The binder covers a face of the target made mostly of β-strands: a greasy strip rich in valine, with a tyrosine at one end and charged residues along its borders. Beside it, helices add a second, more mixed patch. The target is a PqqD family protein from an Acidimicrobiia bacterium, and the chain shown may be one domain of it. The binder is a 93-residue minibinder. Both the structures and the effects on binding described here are outputs of prediction models; none has been measured in a laboratory.

Target sequence: MTKVGPTAEHLIETEVGGDISLYDPTSERVVVLNATASDIWRLCDGEQTLDEVIDLIAKAYDQRPDEIRPHVTTTIEQFREEGFLVS

Starting binder sequence: MDLPLTLRVPREDGSEEVVEVTVSVRFELTEEDEREGRIGIREEIDVDGRRRALIFLLFLPPDRRWLLVALLKPDPDEAGIREAEIVHREPLQ

Backbone model:
């Protein structure tokens, strides 16, 4: 079972109005995660599988896991493509 | 504080417009903000007739405060990640 995360150690996280900003001092990048991406990010701790993250997000948003699976999956895939996650 | 910024904003024809603005920002630090060691604020501004957002990140290391300002790009991706261009950084005293 593949775990999601943990987040890359070099990223500096700052909350901005309830959303997470990520500052990468090695590449001088700043990104801001919207509310949904921020909630997903908070669950990428290296201890939960993709299915477990999907279940937690579904509960938080009072939706069925199947309804939100594509969005959560896309978001985590994008975190990986950006190099934001260790795994 | 009043912060003069020089922004480079893309136009629809592919050229860049240079816009000078002064932005008023106020940080109200709590004891928890000082324990966290950083605070972030979002402010919206008008640039060339468009609403844009500035992200102010104040880092509070034990010996020196550091301000980073980034202009949030208008193009969100489908994952909800939005790039911001760093437009200013300043050590504070």
């Amino acid at each position: 079972m593949t775990k999601v995360g943990p987040t890359a150690e070099h990223l500096i996280e700052t909350e901005v109005g309830g959303d997470i900003s990520l500052y990468d001092p090695t590449s001088e990048r700043v990104v801001v995660l919207n509310a949904t991406a921020s909630d997903i990010w908070r669950l990428c701790d290296g201890e939960q599988t993709l299915d477990e993250v999907i279940d937690l997000i579904a509960k938080a948003y009072d939706q069925r896991p199947d309804e939100i699976r594509p969005h959560v999956t896309t978001t985590i895939e994008q975190f990986r493509e950006e190099g934001f996650l260790v795994s | 504080m009043d912060l003069p910024l020089t922004l480079r904003v893309p136009r629809e024809d592919g050229s860049e417009e240079v816009v000078e603005v002064t932005v008023s920002v106020r940080f109200e630090l709590t004891e928890e903000d000082e324990r966290e060691g950083r605070i972030g604020i979002r402010e919206e501004i008008d640039v060339d007739g468009r609403r844009r957002a500035l992200i102010f990140l104040l880092f509070l290391p034990p010996d020196r405060r550091w301000l980073l300002v980034a202009l949030l790009k208008p193009d969100p991706d489908e994952a909800g990640i939005r790039e911001a261009e760093i437009v200013h950084r300043e050590p504070l005293q």

In the starting model, two binder strands run against target strands. On strand 6, Gly80, Arg82 and Ala84 pair through their backbones with the target's Asn34, Val32 and Val30. On strand 3, Gly40 pairs the same way with the target's Glu15. Between them, the binder's Ile55, Leu57, Phe59, Leu68, Ala70 and Leu72 lie over the target's Ile12, Thr14, Val16, Tyr23, Val30 and Val32. Binder Glu83 and Arg89 form salt bridges with target Arg29 and Glu28. This is the first working design.

The predicted binding call for the mutant L68M, E78Q, R89P against the target is no change, so the working design stays. On strand 5, Met68 still covers the target's Tyr23, as Leu68 does. On strand 6, Arg89 gives up its hydrogen bond to Tyr23 and its salt bridge with Glu28, and Pro89 makes no lasting contact. In the loop, the binder's Gln78 gains a hydrogen bond to the target's own Gln78, where Glu78 only grazes His71. That polar contact possibly offsets the lost charge pair.

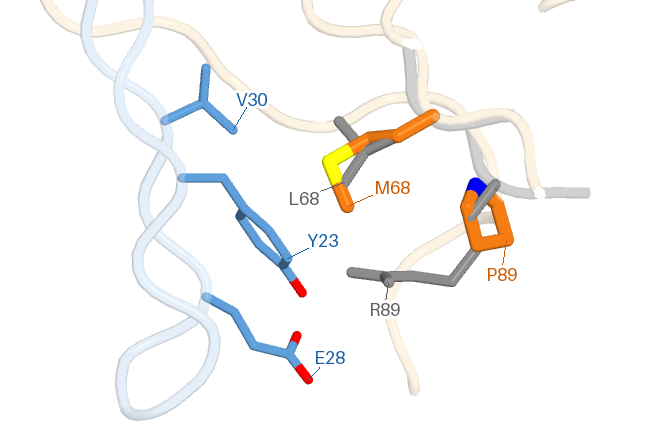
L68M and R89P near the target's Tyr23, Glu28 and Val30, with the old side chains in gray, the new ones in orange and the target's residues in blue. Dashes in these pictures mark polar contacts in a single prediction; a bond that most other predictions lack is treated as absent in the text.

As a result of E36R, I41V and P61E, predicted affinity toward the target is gained, and this mutant becomes the working design. Arg36, in helix 1, now comes near the target's Glu15, where Glu36 has no contact. Val41, on strand 3, grazes Val16 just as Ile41 does, and position 61 touches nothing before or after. Replacing a negative charge with a positive one near Glu15 may help, but the contacts are too thin to explain the gain or to divide it among the three changes.

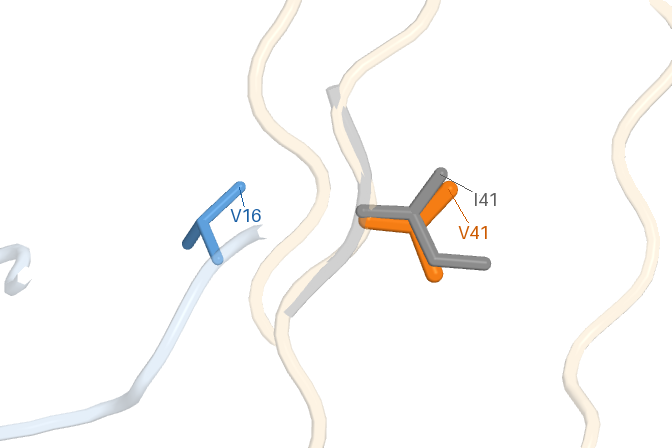
I41V beside the target's Val16.

Here the mutant R36H, R38M, I86K lowers predicted binding by a large margin, and the working design stays. His36 gains a hydrogen bond to the backbone of the target's Glu13. Met38 keeps Arg38's contact with Ile12 and Thr14 but loses its hydrogen bond to that same Glu13 backbone. On strand 6, Ile86 rests against Glu28 and Val30, while Lys86 holds neither. Trading a greasy side chain for a charged one beside Val30 is a likely part of the cost, though the changes come together.

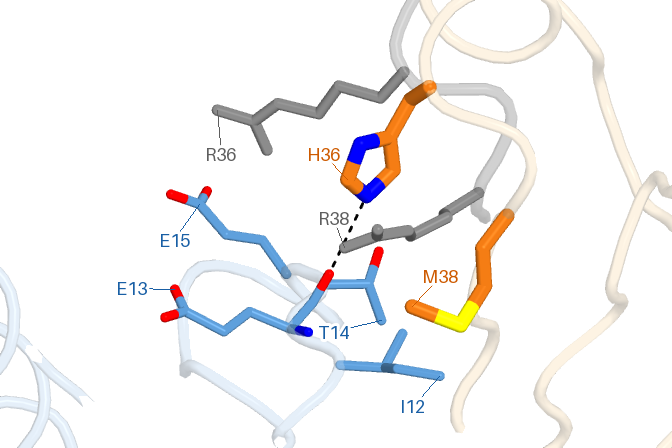
R38M and R36H near the target's Ile12, Glu13, Thr14 and Glu15.

The predicted binding call for the mutant G40A, G80F, E83H is a loss, and the working design is kept. Ala40 touches Thr14 and Val16, but the backbone pairing with Glu15 disappears. Phe80 keeps its pairing with Asn34 and adds contact with the helix residues His71, Thr74 and Thr75. His83 exchanges the salt bridge with the target's Arg29 for contact with Val31 and a hydrogen bond to Glu82. Losing the negative charge opposite Arg29 may outweigh the added contacts.

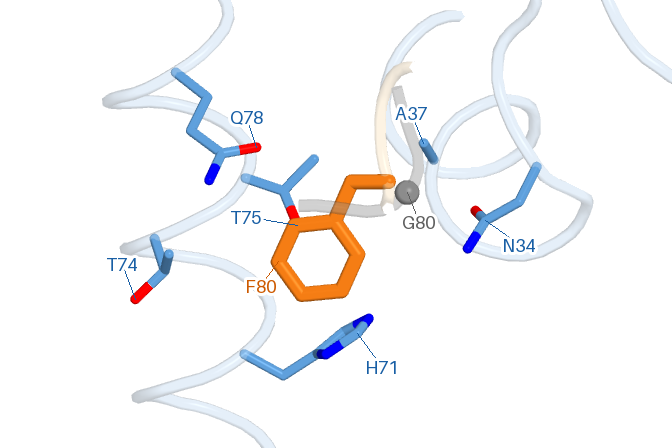
G80F near the target's Asn34, Ala37, His71, Thr74, Thr75 and Gln78.

As a result of L57P and E83I, much predicted affinity toward the target is lost, and the working design stays. The modelled binder shifts on the target. Leu57, in the middle of strand 4, covers Thr14; Pro57 has no lasting contact. Ile83 only grazes Arg29, Val30 and Glu82, without the salt bridge. Nearby, Leu54, Phe56 and Leu58 find new greasy contacts while Ile55 loses Val32 and Phe59 loses Ile12. Proline fits poorly within a β-strand, which may be why the pose moves.

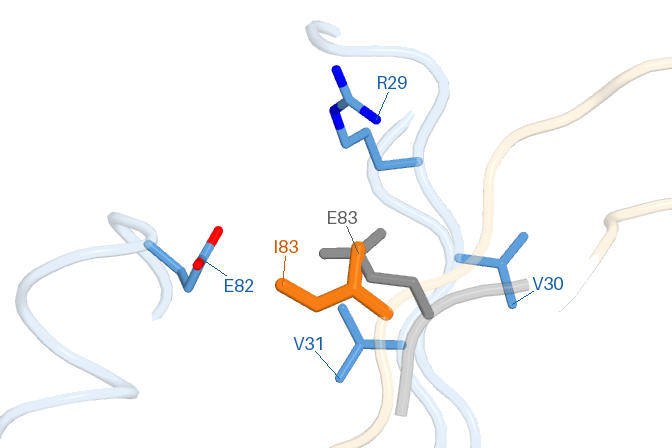
E83I near the target's Arg29, Val30, Val31 and Glu82.

Here the mutant V41G, A79P, R82Y keeps predicted binding steady, and the working design is unchanged. Gly41 still grazes Val16. In the loop before strand 6, Ala79 sits on the target's Thr75 and Gln78, whereas Pro79 only brushes Gln78. Tyr82 keeps the pairing with Val32 that Arg82 makes. Because that bond runs backbone to backbone, the side chain at 82 can probably change without breaking it.

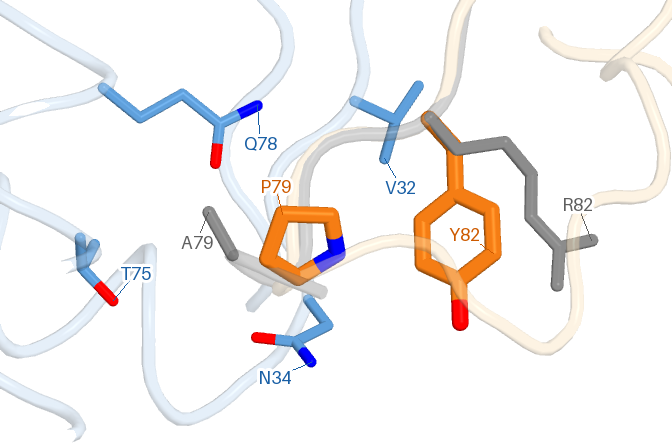
R82Y and A79P near the target's Val32, Asn34, Thr75 and Gln78.

The predicted binding call for the mutant G40I, G80Y is a large loss, so the working design stays. Ile40 covers Thr14 and Val16 but loses the backbone pairing with Glu15. Tyr80 holds its pairing with Asn34 and adds contact with Asn34 and His71. Around them, Leu57 loses Thr14, Ala79 loses the target's Gln78, and Arg89 loses its hydrogen bond to Tyr23. Bulk at position 40, where glycine has no side chain, is a plausible cause, but G80Y cannot be ruled out.

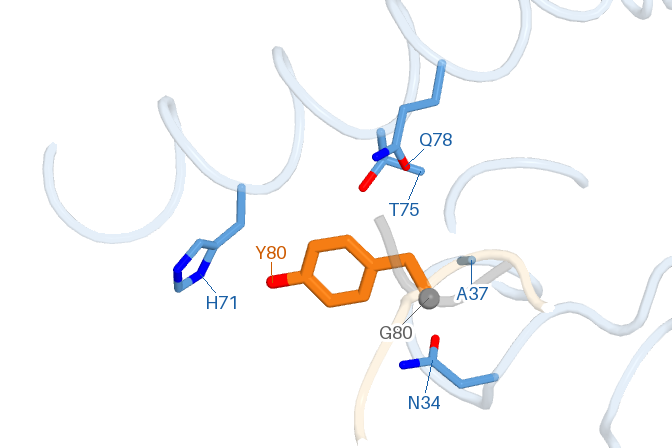
G80Y near the target's Asn34, Ala37, His71, Thr75 and Gln78.

As a result of R82P and A84G, predicted affinity toward the target is lost, and the working design stays. Both residues lie in strand 6, and both keep their backbone pairing, with Val32 and Val30. Gly84, however, loses the side-chain contact Ala84 makes with Val30, and neighboring Gly80 loses its pairing with Asn34. Trp66 reaches Tyr23 and Glu83 reaches Val31, without rescuing the prediction. Proline's poor fit in a strand may contribute.

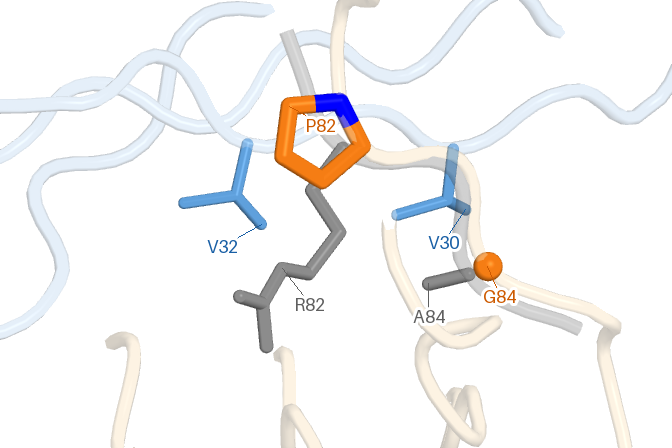
R82P and A84G near the target's Val30 and Val32.

Here the mutant V41L, G80S, A84V strongly lowers predicted binding, and the working design is kept. At the changed positions little moves: Leu41 still grazes Val16, Ser80 still pairs with Asn34, and Val84 still pairs with Val30 and covers it. The losses are elsewhere, as Gly40 drops its pairing with Glu15, Ala70 loses Val30 and Ala79 loses the target's Gln78. The contacts do not show which change is responsible or why the drop is so large.

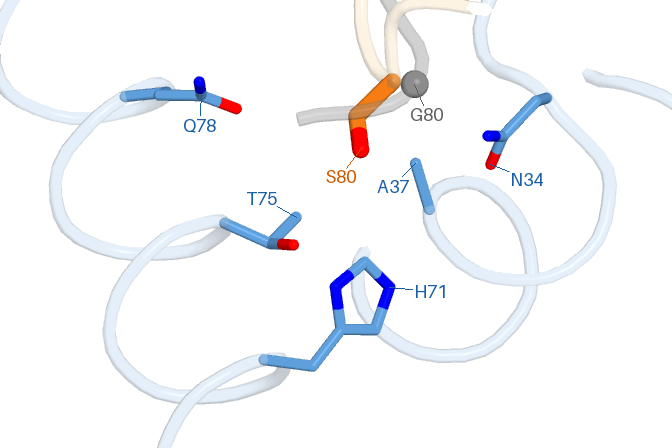
G80S near the target's Asn34, Ala37, His71, Thr75 and Gln78.

The predicted binding call for the mutant L68V, R82Y is no change, and the working design stays. Val68 covers Tyr23 as Leu68 does. Tyr82 keeps the backbone pairing with Val32 and now lays its side chain against that residue too. Valine is smaller than leucine but just as greasy, which probably suffices beside the tyrosine.

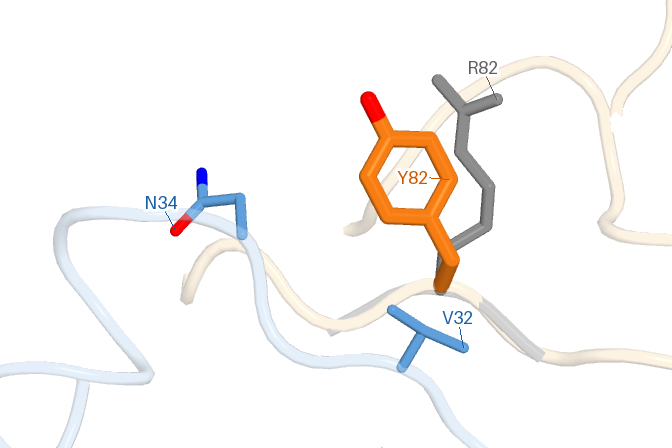
R82Y, from the mutant that also carries L68V, near the target's Val32 and Asn34.

As a result of R38E and R82Y, predicted affinity toward the target is neither gained nor lost, and the working design remains. On strand 3, Glu38 stays on Thr14 but gives up Arg38's contact with Ile12 and its hydrogen bond to the Glu13 backbone. Gly40 also loses its pairing with Glu15. Tyr82 again pairs with Val32 and rests on it. The contacts alone would suggest some loss, so they do not explain the steady prediction.

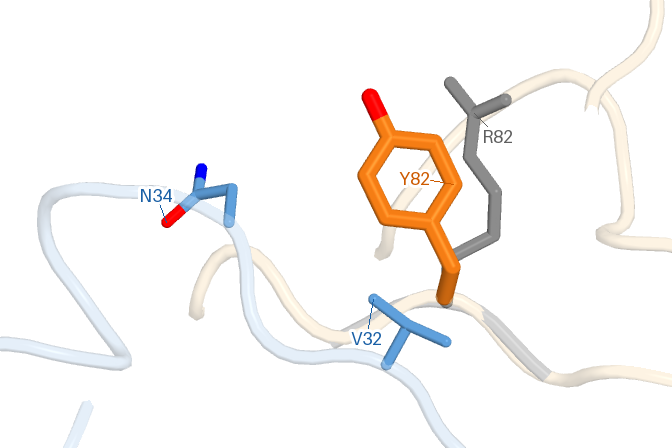
R82Y, from the mutant that also carries R38E, near the target's Val32 and Asn34.

Here the mutant R38N, G40Y, R82I lowers predicted binding by a large margin, and the working design stays. Asn38 keeps Thr14 but loses Ile12 and the hydrogen bond to Glu13. Tyr40 spreads over Thr14, Glu15, Val16 and Ser21, yet the backbone pairing with Glu15 is gone. Ile82 retains its pairing with Val32. A large side chain at 40 probably disturbs the close approach of the strands, even as it adds contact.

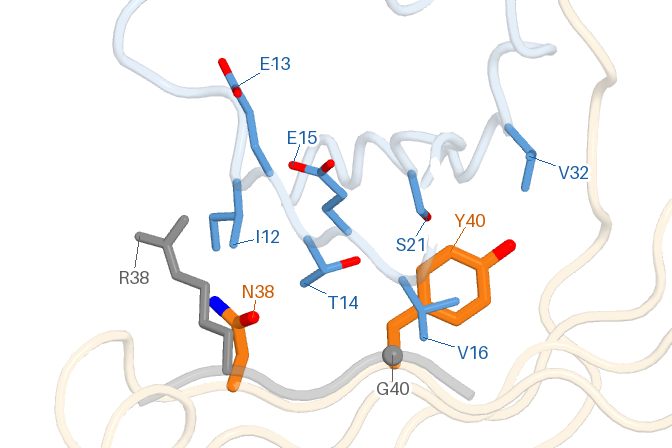
G40Y and R38N near the target's Ile12, Glu13, Thr14, Glu15, Val16, Ser21 and Val32.

The predicted binding call for the mutant R38F, A70Y, E78A is a large loss, and the working design is retained. Phe38 holds Ile12 but not Thr14, and cannot replace the hydrogen bond to the Glu13 backbone. On strand 5, Tyr70 stays on Val30 and adds a hydrogen bond to the backbone of Glu28. Ala78 merely grazes His71, like Glu78. Gly40 loses its pairing, and Leu57 moves from Thr14 to Tyr23. Tyrosine's bulk in place of a small alanine may force some of this rearrangement.

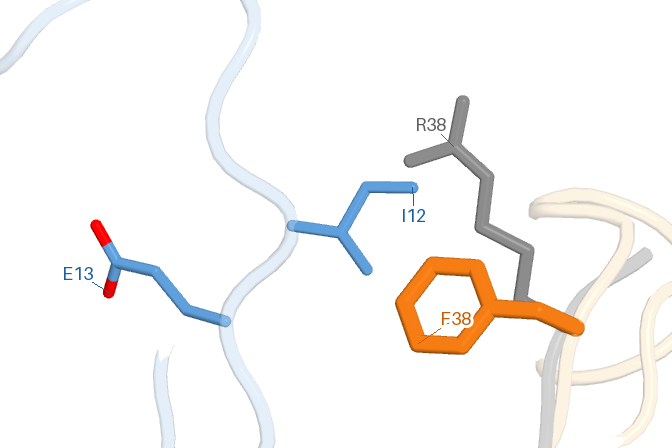
R38F near the target's Ile12 and Glu13, with the old binder laid onto the new pose.

As a result of L57V and P91D, predicted affinity toward the target is gained, and this mutant becomes the working design. Val57 keeps Leu57's place on Thr14, while position 91 touches nothing before or after. Nearby, Arg38 adds a hydrogen bond to Thr14, and Arg42 settles on Val16 and forms a salt bridge with Asp19. Gly40 loses its pairing with Glu15. The new pairing of opposite charges may help, but the two changes are not separated.

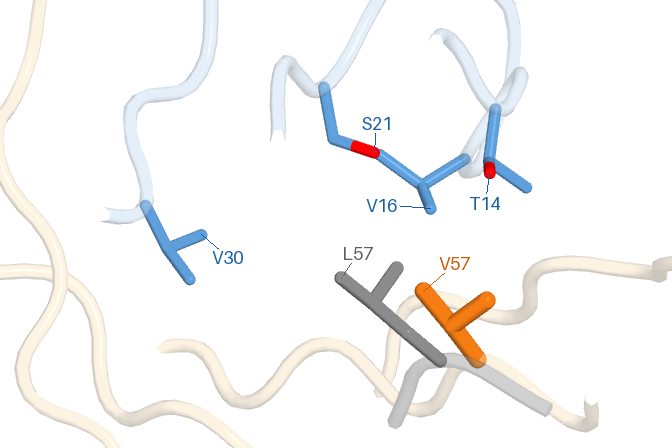
L57V near the target's Thr14, Val16, Ser21 and Val30.

Here the mutant R38E, F59L strongly lowers predicted binding, and the working design stays. Glu38 keeps Thr14 but loses Ile12 and the hydrogen bonds to Thr14 and the Glu13 backbone. On strand 4, Leu59 still covers Ile12 but no longer reaches Tyr23, as Phe59 does. The salt bridge between Arg42 and Asp19 also goes. Leucine is smaller than phenylalanine and not aromatic, so it may serve less well near Tyr23, but R38E shares the uncertainty.

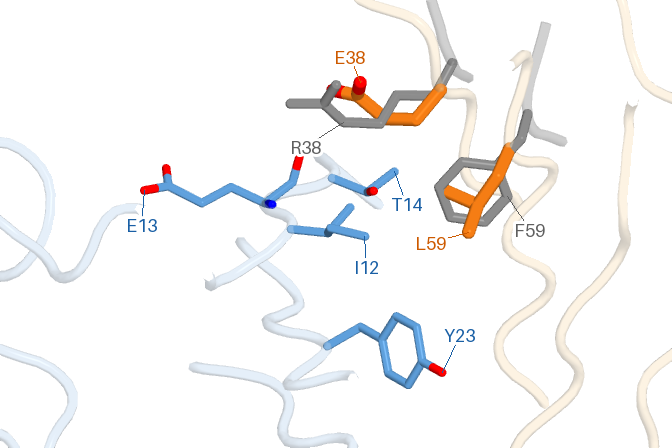
R38E and F59L near the target's Ile12, Glu13, Thr14 and Tyr23.

The predicted binding call for the mutant I55L, E78Q is no change, and the working design stays. Leu55, in strand 4, covers Val16 and Val32 exactly as Ile55 does. The binder's Gln78 moves from Thr74 to the target's Gln78. Arg42 loses its salt bridge with Asp19, but Asp77 no longer sits near the like-charged Glu82. Leucine and isoleucine are equally greasy and alike in size, which fits the steady result.

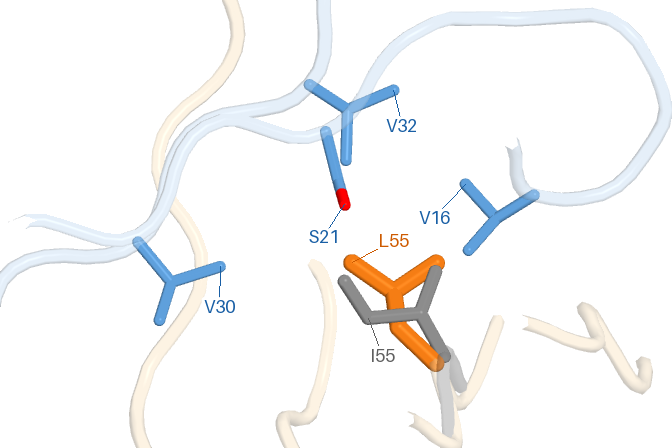
I55L near the target's Val16, Ser21, Val30 and Val32.

As a result of I39M, F56Y and A70W, much predicted affinity toward the target is lost, and the working design is kept. Met39 grazes Thr14 as before, and Tyr56 loses a faint touch on Val16. Trp70 covers Ser21, Tyr23 and Val30, more than Ala70 does. Meanwhile Arg38 comes off Thr14, and both Arg42 and Ile55 come off Val16. Tryptophan is probably too large for this spot, its added contact paid for by its neighbors.

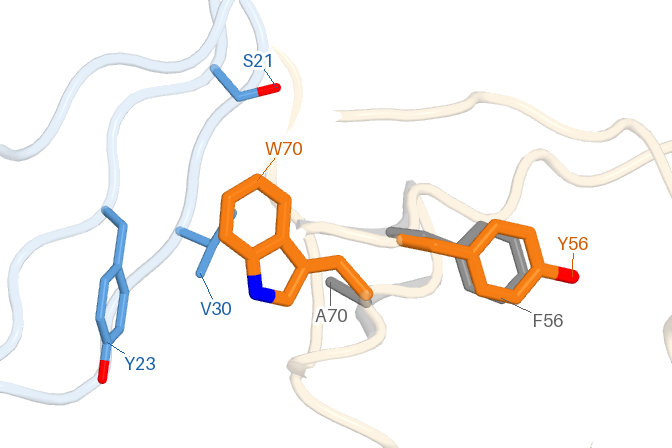
A70W and F56Y near the target's Ser21, Tyr23 and Val30.

Here the mutant V41I, L68H lowers predicted binding, and the working design stays. Ile41 grazes Val16 much as Val41 does. His68 still covers Tyr23, but Arg42 loses its salt bridge with Asp19. Histidine is more polar than leucine and may suit this greasy spot less well, though V41I changes at the same time.

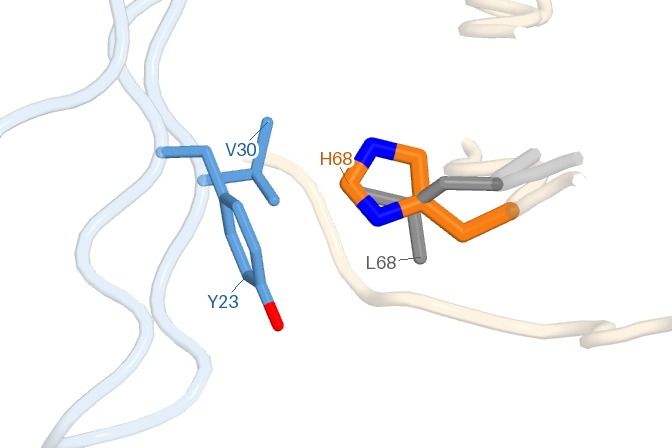
L68H near the target's Tyr23 and Val30.

The best design overall is therefore the mutant with L57V and P91D, which also carries E36R, I41V and P61E. Its predicted binding is far better than the starting design's, and its modelled interface is confident.

Final binder sequence: MDLPLTLRVPREDGSEEVVEVTVSVRFELTEEDERRGRIGVREEIDVDGRRRALIFVLFLEPDRRWLLVALLKPDPDEAGIREAEIVHREDLQ

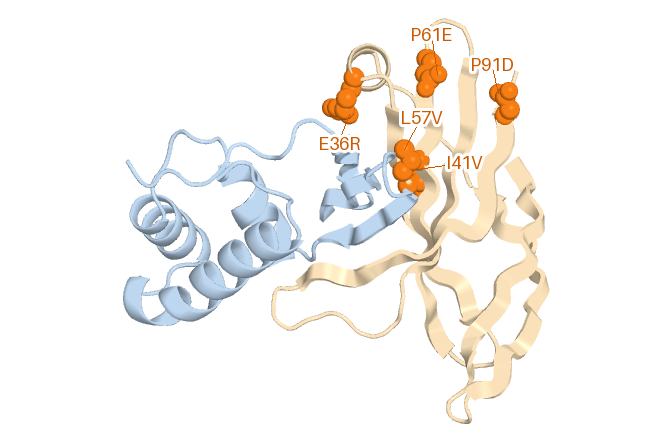
The whole final complex, with the target in pale blue, the binder in pale orange and the side chains that differ from the start as orange spheres.

For this target, the predictions favor a binder that lines its strands up with the target's and fills the valine-rich strip with modest greasy side chains. Position 55 accepts isoleucine or leucine over Val16 and Val32. Position 57 does well with valine over Thr14, while proline there appears in a large loss. Position 68 takes leucine, methionine or valine beside Tyr23; histidine appears only in a losing mutant. Phenylalanine at 59 and isoleucine at 86 look worth keeping, each on the evidence of one mixed mutant.

Small residues look safest where the chains run close. Every mutant that adds a side chain at Gly40 or Gly80 is predicted to lose, as is each one with an aromatic at Ala70, even when contacts increase. Ala84 also looks best left alone. The Gly40 pairing with Glu15 is not decisive in itself, since it is absent from the final design.

Among charges, Glu83 opposite Arg29 is worth keeping: both mutants without it lose, though always alongside other changes. Arg42 near Asp19 looks useful but not essential, and the same holds for Arg89 near Glu28. Arginine at 38 is the safer choice, as its replacements mostly sit in losing mutants, yet glutamate is tolerated once. Position 82 is freer, with tyrosine repeatedly neutral, but proline is better avoided there. Above all, added contact is a poor guide by itself: the predictions favor side chains that fit without pushing their neighbors away.